Scientist: How does a small helical binder cover exposed hydrophobic side chains while also satisfying the backbone groups and hydroxyls beside them? That is the problem at this site on the molybdopterin synthase sulfur carrier subunit from Pyrenophora tritici-repentis.

The target sequence is: MAPGKAPAGHFSILYFAAASTFTGKTSEHLPAPVRARHVFTMLEERYPGIGDKVLSSCAVTVNLEYVDIGEEDAEQQIEEGDEVAIIPPVSSG

The starting minibinder, 78 residues long, is: MSALERRRKKAHRELNKLAVLLIKKIREEGMSKAEAERAIEAFMREVSDFSPADREAARAFIEESVGNYLEERAKANQ

Structure prediction before any mutation:
Amino acid sequence: MAPGKAPAGHFSILYFAAASTFTGKTSEHLPAPVRARHVFTMLEERYPGIGDKVLSSCAVTVNLEYVDIGEEDAEQQIEEGDEVAIIPPVSSG
Amino acid sequence: MSALERRRKKAHRELNKLAVLLIKKIREEGMSKAEAERAIEAFMREVSDFSPADREAARAFIEESVGNYLEERAKANQ
Repeated sequence: MAPGKAPAGHFSILYFAAASTFTGKTSEHLPAPVRARHVFTMLEERYPGIGDKVLSSCAVTVNLEYVDIGEEDAEQQIEEGDEVAIIPPVSSG
Repeated sequence: MSALERRRKKAHRELNKLAVLLIKKIREEGMSKAEAERAIEAFMREVSDFSPADREAARAFIEESVGNYLEERAKANQ
């Protein structure tokens, strides 16, 4: 599905639109397991400023299922082979 | 959240998912730029029931994402 299967012990992360522009990447592999709520922490460490500039308005999916970071879904564990998508808003407003 | 706001959130999430699926298809199939442009136009017809503003925002989202992918792919082939 994503270009290049994730190595053992990793999940795939996909960056769309402003997220891909900010990171300079369309995808990469990151260490698993990790809780969904910690993905934003991991990204801020790698891409300083991404939290305020991009992530604050983004939706997140795990295997195409939405995860609300401020809700109990944020305790979901992201496992080896999972696919996380960082989706900035697709709206005019 | 009002009922109107909930309906807009649901519509935007659906449009987000449709856009992501298109971008993933473009990547998975290794589409040429021309093929990707045709796929985007087909997508625009498929989402005609969304507001014009939402459809144009989705187009911009898709074009930015696909443009970044094509540029990344071109660099990898250098």

Colleague: Its first and third helices lie across the target's hydrophobic Phe16, Ile87 and Val90, and reach the polar Ser20, Thr21 and Thr26. All the structures and binding effects here come from computation rather than measurement.

Scientist: The first trial puts isoleucine in place of Asn16, which sits in the binder's first helix against target Ile87 and Val90. What happens?

Colleague: Computed binding stays about level, so the starting design remains the current lead. Isoleucine keeps only the Val90 contact, so its extra hydrophobicity apparently buys no better fit.

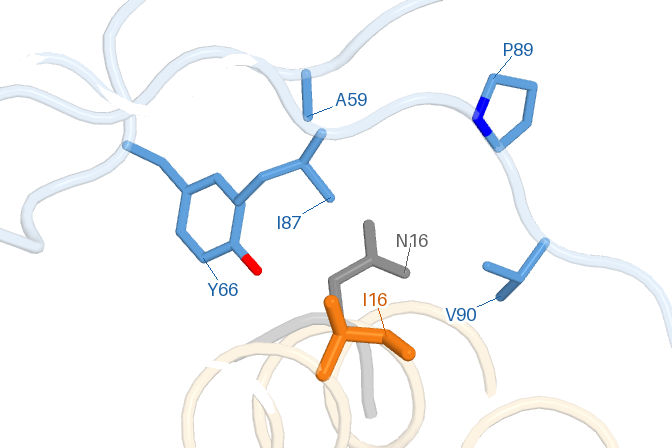
Isoleucine (orange) in place of binder Asn16 (gray), with target residues in blue, including Tyr66, Ile87 and Val90. These views use one predicted model apiece and draw its polar contacts as dashes; some don't hold up in repeat predictions, and the text doesn't count them.

Scientist: In the third helix, what about tyrosine in place of Ala58 and asparagine in place of Glu72? The alanine grazes target Val90, while the glutamate rests on target Thr26 and hydrogen-bonds to it.

Colleague: The pair is predicted to weaken binding greatly and is dropped. No reliable bound arrangement emerges. Tyrosine may be too bulky, or asparagine too short, but their effects cannot be separated.

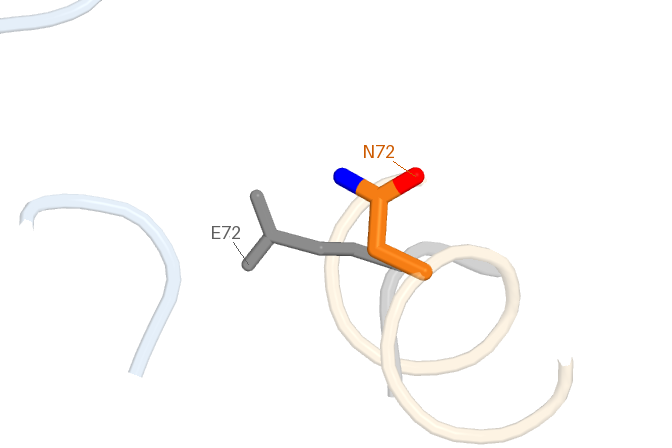
Asparagine in place of Glu72, with the old binder overlaid on the new pose and no target residue close enough to draw.

Scientist: And leucine in place of that same Glu72, on its own?

Colleague: That ranks higher and becomes the current lead. Leucine gives up the hydrogen bonds to Thr26 and lies against target Gly24 and Lys25. Nonpolar packing on this loop may be worth more than hydrogen bonds that must compete with water.

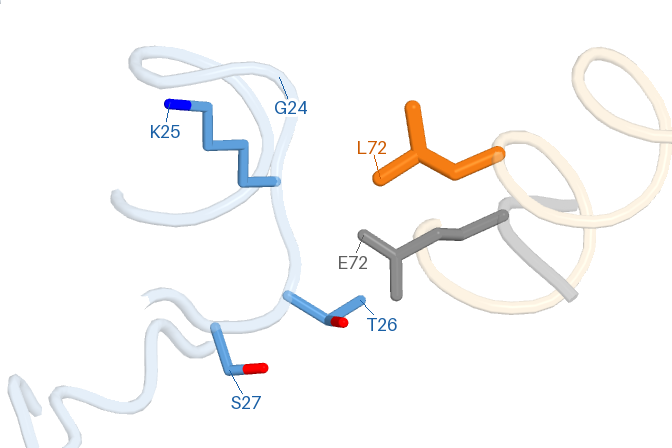
Leucine in place of Glu72, with target Gly24, Lys25, Thr26 and Ser27.

Scientist: What does lysine in place of Glu56 do? That third-helix glutamate has no lasting contact with the target.

Colleague: The charge reversal is predicted to be harmless, but brings no gain and is not kept. Lysine finds no steady partner either.

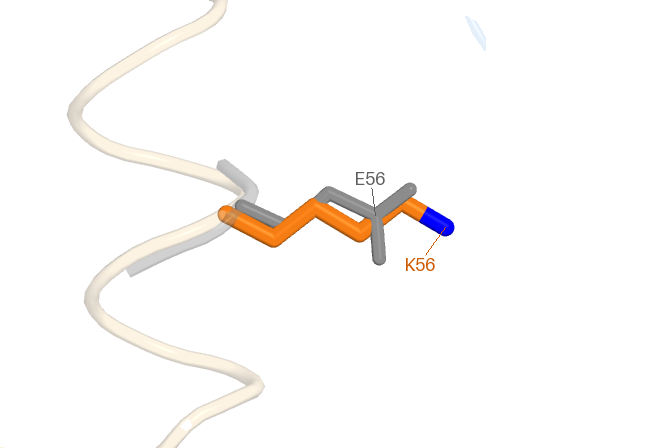
Lysine in place of Glu56, with no target residue near enough to show.

Scientist: Suppose lysine in place of Glu56 comes with glutamate in place of neighboring Ala57, which just brushes target Val90.

Colleague: Computed binding goes up slightly, and both mutations are carried forward. Lys56 skims target Ser92, and Glu57 skims Val90 and Ser92. Since lysine alone makes no difference, the gain seems to need Glu57, perhaps together with the lysine. Such faint contacts do not explain it.

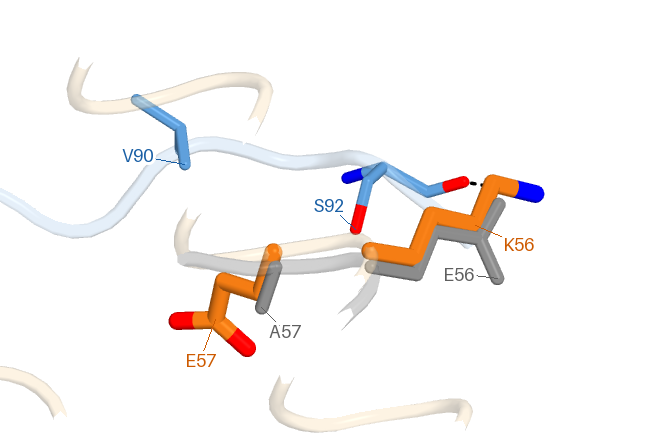
Glutamate in place of Ala57 and lysine in place of Glu56, with target Val90 and Ser92.

Scientist: Near the binder's ends, what about proline in place of Met1 and alanine in place of Lys75? Neither original residue steadily touches the target.

Colleague: This variant ranks lower, so the current lead stands. The new residues also lack steady contacts. Elsewhere, binder Ser65 loses its packing with target Phe16, and binder Glu57 meets target Gly93. Any effect is presumably indirect.

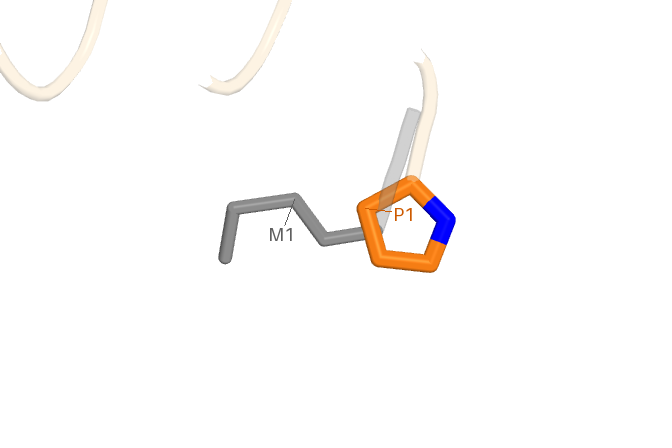
Proline in place of binder Met1, with no target residue within drawing range.

Scientist: Next come glycine in place of Ser65 and histidine in place of Leu72, both in the third helix. The serine touches target Phe16 and hydrogen-bonds to the backbone of Ala17, while the leucine covers Gly24 and Lys25.

Colleague: Together they are predicted to destabilize the complex severely, and neither is kept. Glycine loses both of serine's interactions, histidine shifts to target Thr26, and binder Phe61 parts from Ala17. Glycine may also loosen the helix, though either mutation could be responsible.

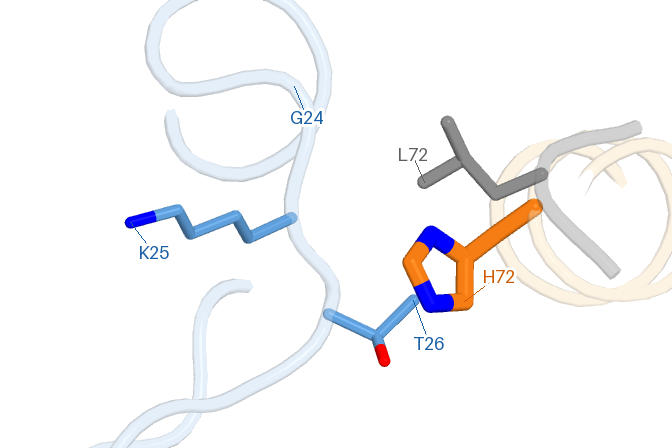
Histidine in place of Leu72, with target Gly24, Lys25 and Thr26.

Scientist: On that helix, Phe61 contacts target Phe16, Ala17, Ile87 and Val90, and Asn68 hydrogen-bonds to target Ser20, Thr21 and the Ala17 backbone. What comes of valine in place of Phe61 with tryptophan in place of Asn68?

Colleague: Computed binding goes down sharply, and the pair is discarded. The binder cannot be placed with confidence. Plausibly valine leaves a gap over the hydrophobic patch, tryptophan crowds a polar spot, or both.

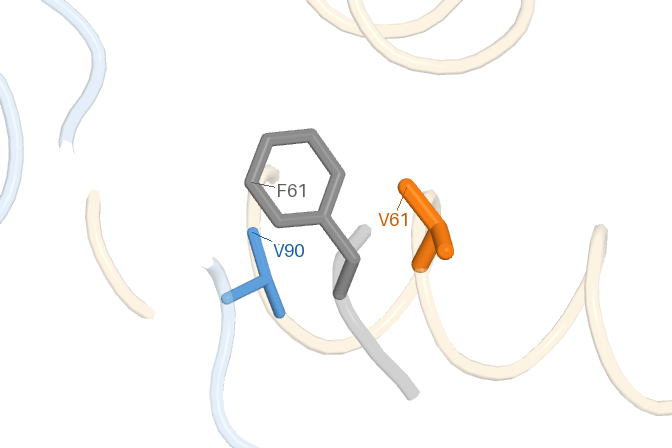
Valine in place of Phe61, with target Val90 and the old binder superimposed on the new pose.

Scientist: How about valine in place of Arg13 and serine in place of Lys56? The first-helix arginine leans on target Tyr66, hydrogen-bonds to it through its own backbone, and forms a salt bridge with Asp68. The lysine only skims target Ser92.

Colleague: That combination ranks far lower and is left behind. Valine still touches Tyr66 but makes neither polar interaction, and serine has no steady partner. Binder Val20 also loses target Ile87, and binder Phe61 loses Val90. Valine's branched side chain suits helices poorly and may disturb the fit, but it is not tested alone.

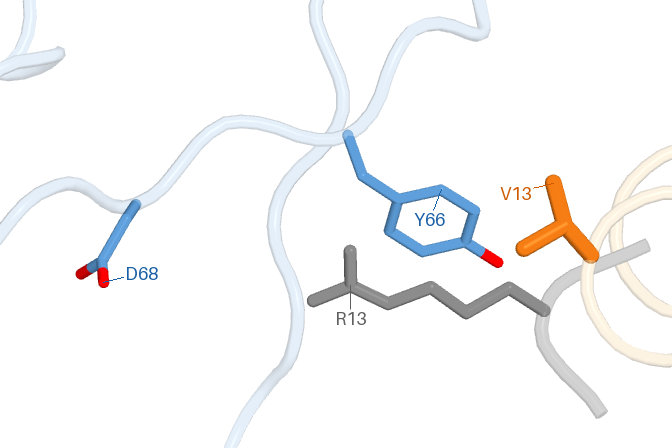
Valine in place of Arg13, with target Tyr66 and Asp68.

Scientist: Also in the first helix, take methionine in place of Asn16 and glutamine in place of Arg27. The asparagine now only grazes target Tyr66 and Ile87. The arginine lies on target Phe16 and Thr26 and hydrogen-bonds to the backbones of Tyr15 and Thr26.

Colleague: These mutations are predicted to strengthen binding, and both join the current lead. Met16 grazes the same two residues, and Gln27 hardly reaches Thr26. Binder Lys17 gains packing with target Leu64, while Arg13 loses its salt bridge. The contacts do not readily explain the gain. Methionine's preference for helices or the removal of a partly buried charge might contribute.

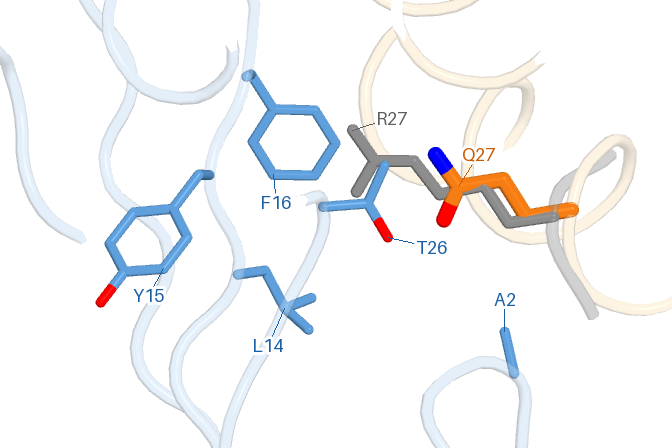
Glutamine in place of Arg27, with target residues including Tyr15, Phe16 and Thr26.

Scientist: With methionine making such light contact, what does isoleucine in place of Met16 give?

Colleague: It ranks about the same, so methionine stays. Isoleucine settles against target Ile87, but binder Glu64 loses a hydrogen bond to the target's Ala18 backbone and Ser65 loses Phe16. The gains and losses may cancel.

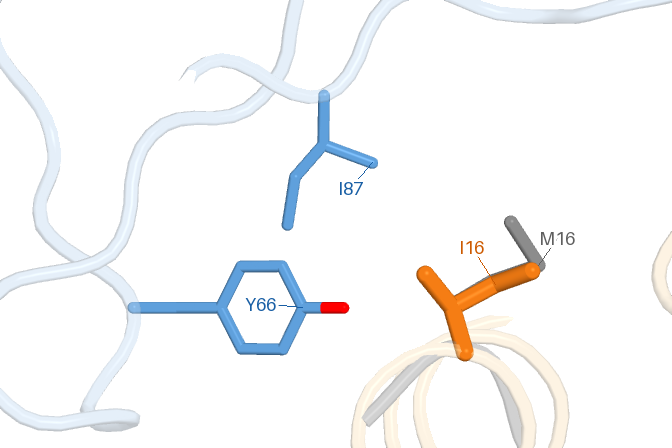
Isoleucine in place of Met16, with target Tyr66 and Ile87.

Scientist: Back in the third helix, consider arginine in place of Gly67, which has no steady contact, and phenylalanine in place of Tyr69, which rests on target Thr26.

Colleague: Computed binding hardly moves, and neither is adopted. Arginine finds no lasting partner, and phenylalanine keeps the Thr26 contact, suggesting that the tyrosine hydroxyl is dispensable.

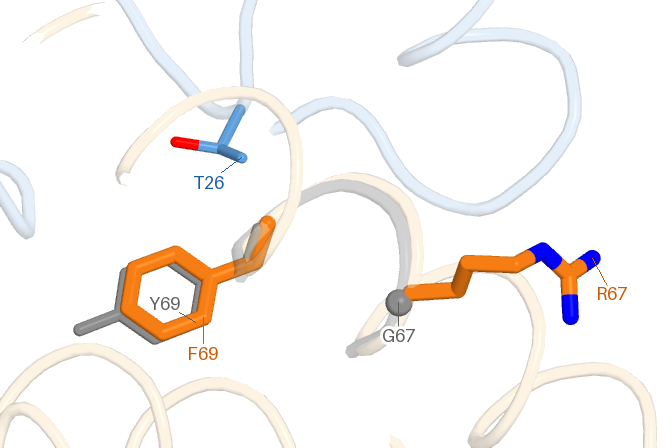
Phenylalanine in place of Tyr69 and arginine in place of Gly67, with target Thr26.

Scientist: What if valine in place of Arg13 is paired with tryptophan in place of Ser65? The arginine still engages target Tyr66, and the serine target Phe16 and Ala17.

Colleague: This is predicted to be very harmful, so the current lead is unchanged. There is no trustworthy pose from which to read contacts. Tryptophan probably cannot fit where serine approaches the target backbone, though valine may share the blame.

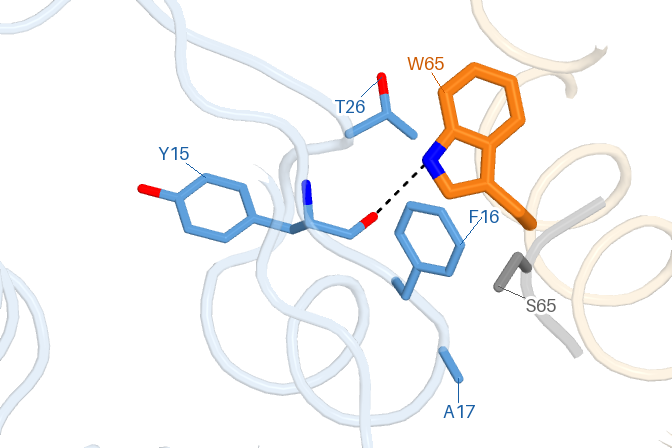
Tryptophan in place of Ser65, with target Tyr15, Phe16, Ala17 and Thr26.

Scientist: Another trial has arginine in place of Glu28 and lysine in place of Ala34. The first-helix glutamate hydrogen-bonds to the backbone of target Met1, and the second-helix alanine has no regular contact.

Colleague: Predicted binding is essentially unchanged, and the pair is set aside. Arginine lies against target Met1 instead, and lysine makes no steady contact. That hydrogen bond to a probably mobile chain end seems to matter little.

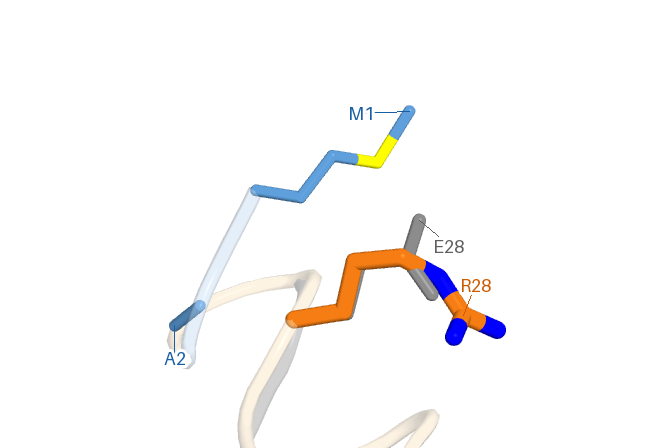
Arginine in place of Glu28, with target Met1 and Ala2.

Scientist: What about just asparagine in place of Ser65, beside target Phe16 and Ala17?

Colleague: It is predicted to weaken binding, so serine stays. Asparagine preserves both local interactions, yet binder Phe61 loses target Ala17, Val20 loses Ile87, and Arg13 loses its hydrogen bond to Tyr66. New contacts form elsewhere, including binder Val20 with target Leu64. The larger side chain likely nudges the binder out of its seat.

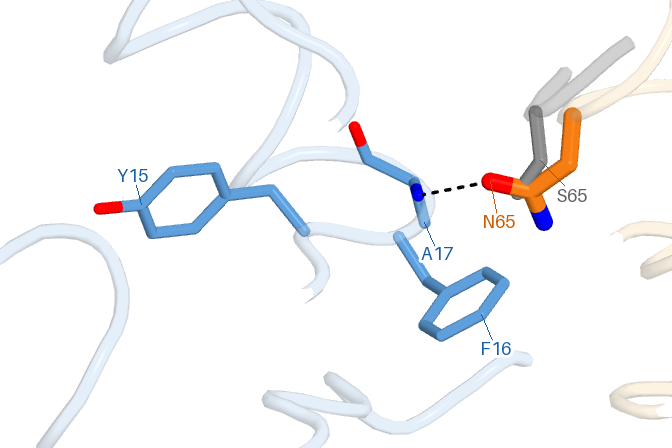
Asparagine in place of Ser65, with target Tyr15, Phe16 and Ala17.

Scientist: And histidine in place of Arg13, which packs against target Tyr66 and hydrogen-bonds to it?

Colleague: The ranking is much the same, and arginine is retained. Histidine keeps the packing without the hydrogen bond, so neither arginine nor that bond appears essential.

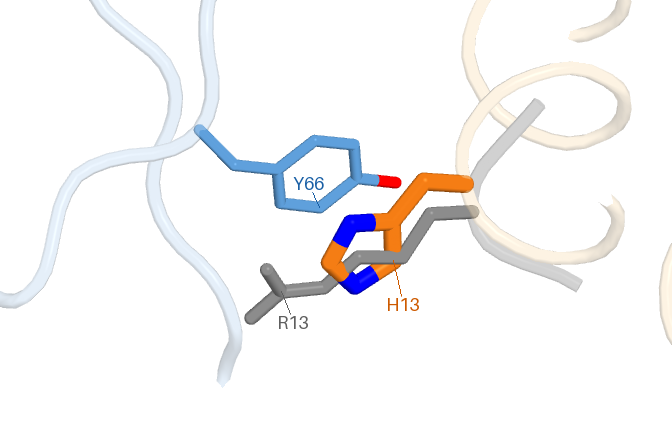
Histidine in place of Arg13, with target Tyr66.

Scientist: In the second helix, Glu41 has no steady target partner. How does lysine in place of Glu41 fare?

Colleague: It is predicted to be neutral and is not carried forward. Lysine has no partner either. Binder Arg13 regains its salt bridge with target Asp68, among other shifts, without evident benefit.

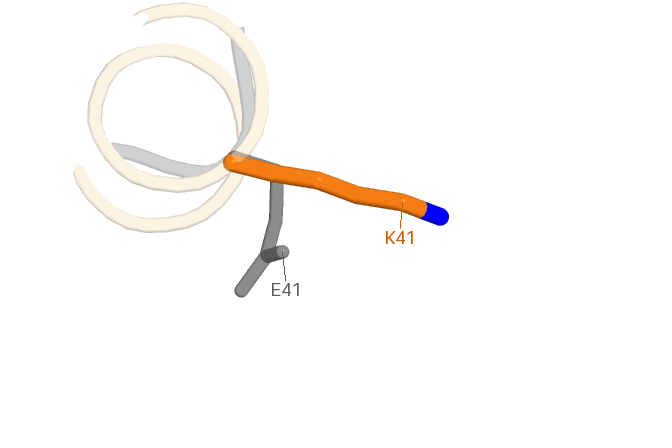
Lysine in place of Glu41, with no target residue close enough to appear.

Scientist: What of leucine in place of Phe61, the ring spanning target Phe16, Ala17, Ile87 and Val90?

Colleague: Computed binding holds about steady, and the current lead keeps phenylalanine. Leucine reaches only Ile87 and Val90, which suggests that a fairly large aliphatic side chain covers enough of the patch.

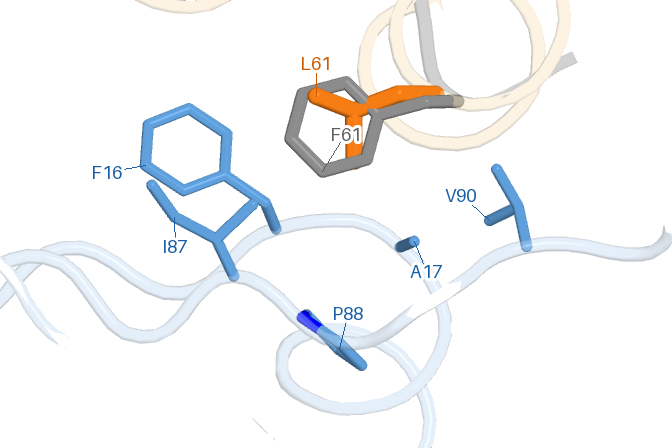
Leucine in place of Phe61, with target Phe16, Ala17, Ile87, Pro88 and Val90.

Scientist: Which design comes out best overall?

Colleague: The current lead, carrying Met16, Gln27, Lys56, Glu57 and Leu72. It ranks far higher than the start, and its interface is predicted with confidence.

Its sequence is: MSALERRRKKAHRELMKLAVLLIKKIQEEGMSKAEAERAIEAFMREVSDFSPADRKEARAFIEESVGNYLELRAKANQ

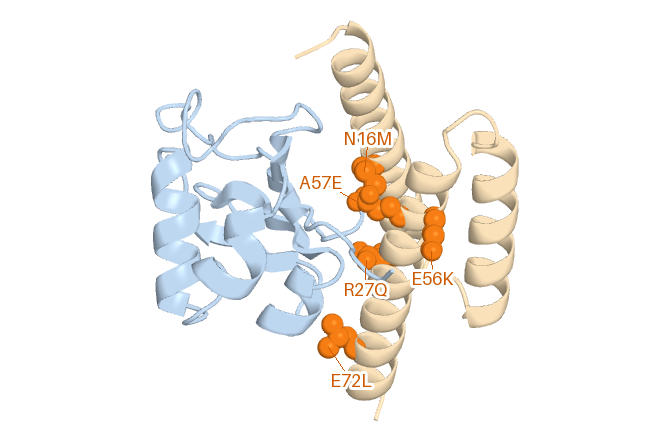
The whole final complex, with the target pale blue, the binder pale orange and side chains that differ from the start as orange spheres.

Scientist: So what does this target want from a binder?

Colleague: The predictions favor a hydrophobic center, with binder Val20, Ile23, Ala60 and Phe61 covering target Phe16, Ile87 and Val90. Leucine also serves at 61. Beside that center they favor a small serine at 65, close to the target's Ala17 backbone, with binder Glu64 and Asn68 supplying further hydrogen bonds, though those two are not tested individually.

At the edges, leucine at 72 is preferred to glutamate against the target's loop, and arginine or histidine at 13 suits target Tyr66. Binder Lys17 and Leu21 cover target Leu64, and binder Lys24 pairs with target Glu83. Met16 with Gln27 is favored as a pair, as is Lys56 with Glu57, more slightly.

The predictions argue against enlarging position 65, even to asparagine. They also counsel caution with glycine there, valine at 13 or 61, bulky aromatics at 58 or 68, and asparagine or histidine at 72, although each of those warnings rests on paired mutations.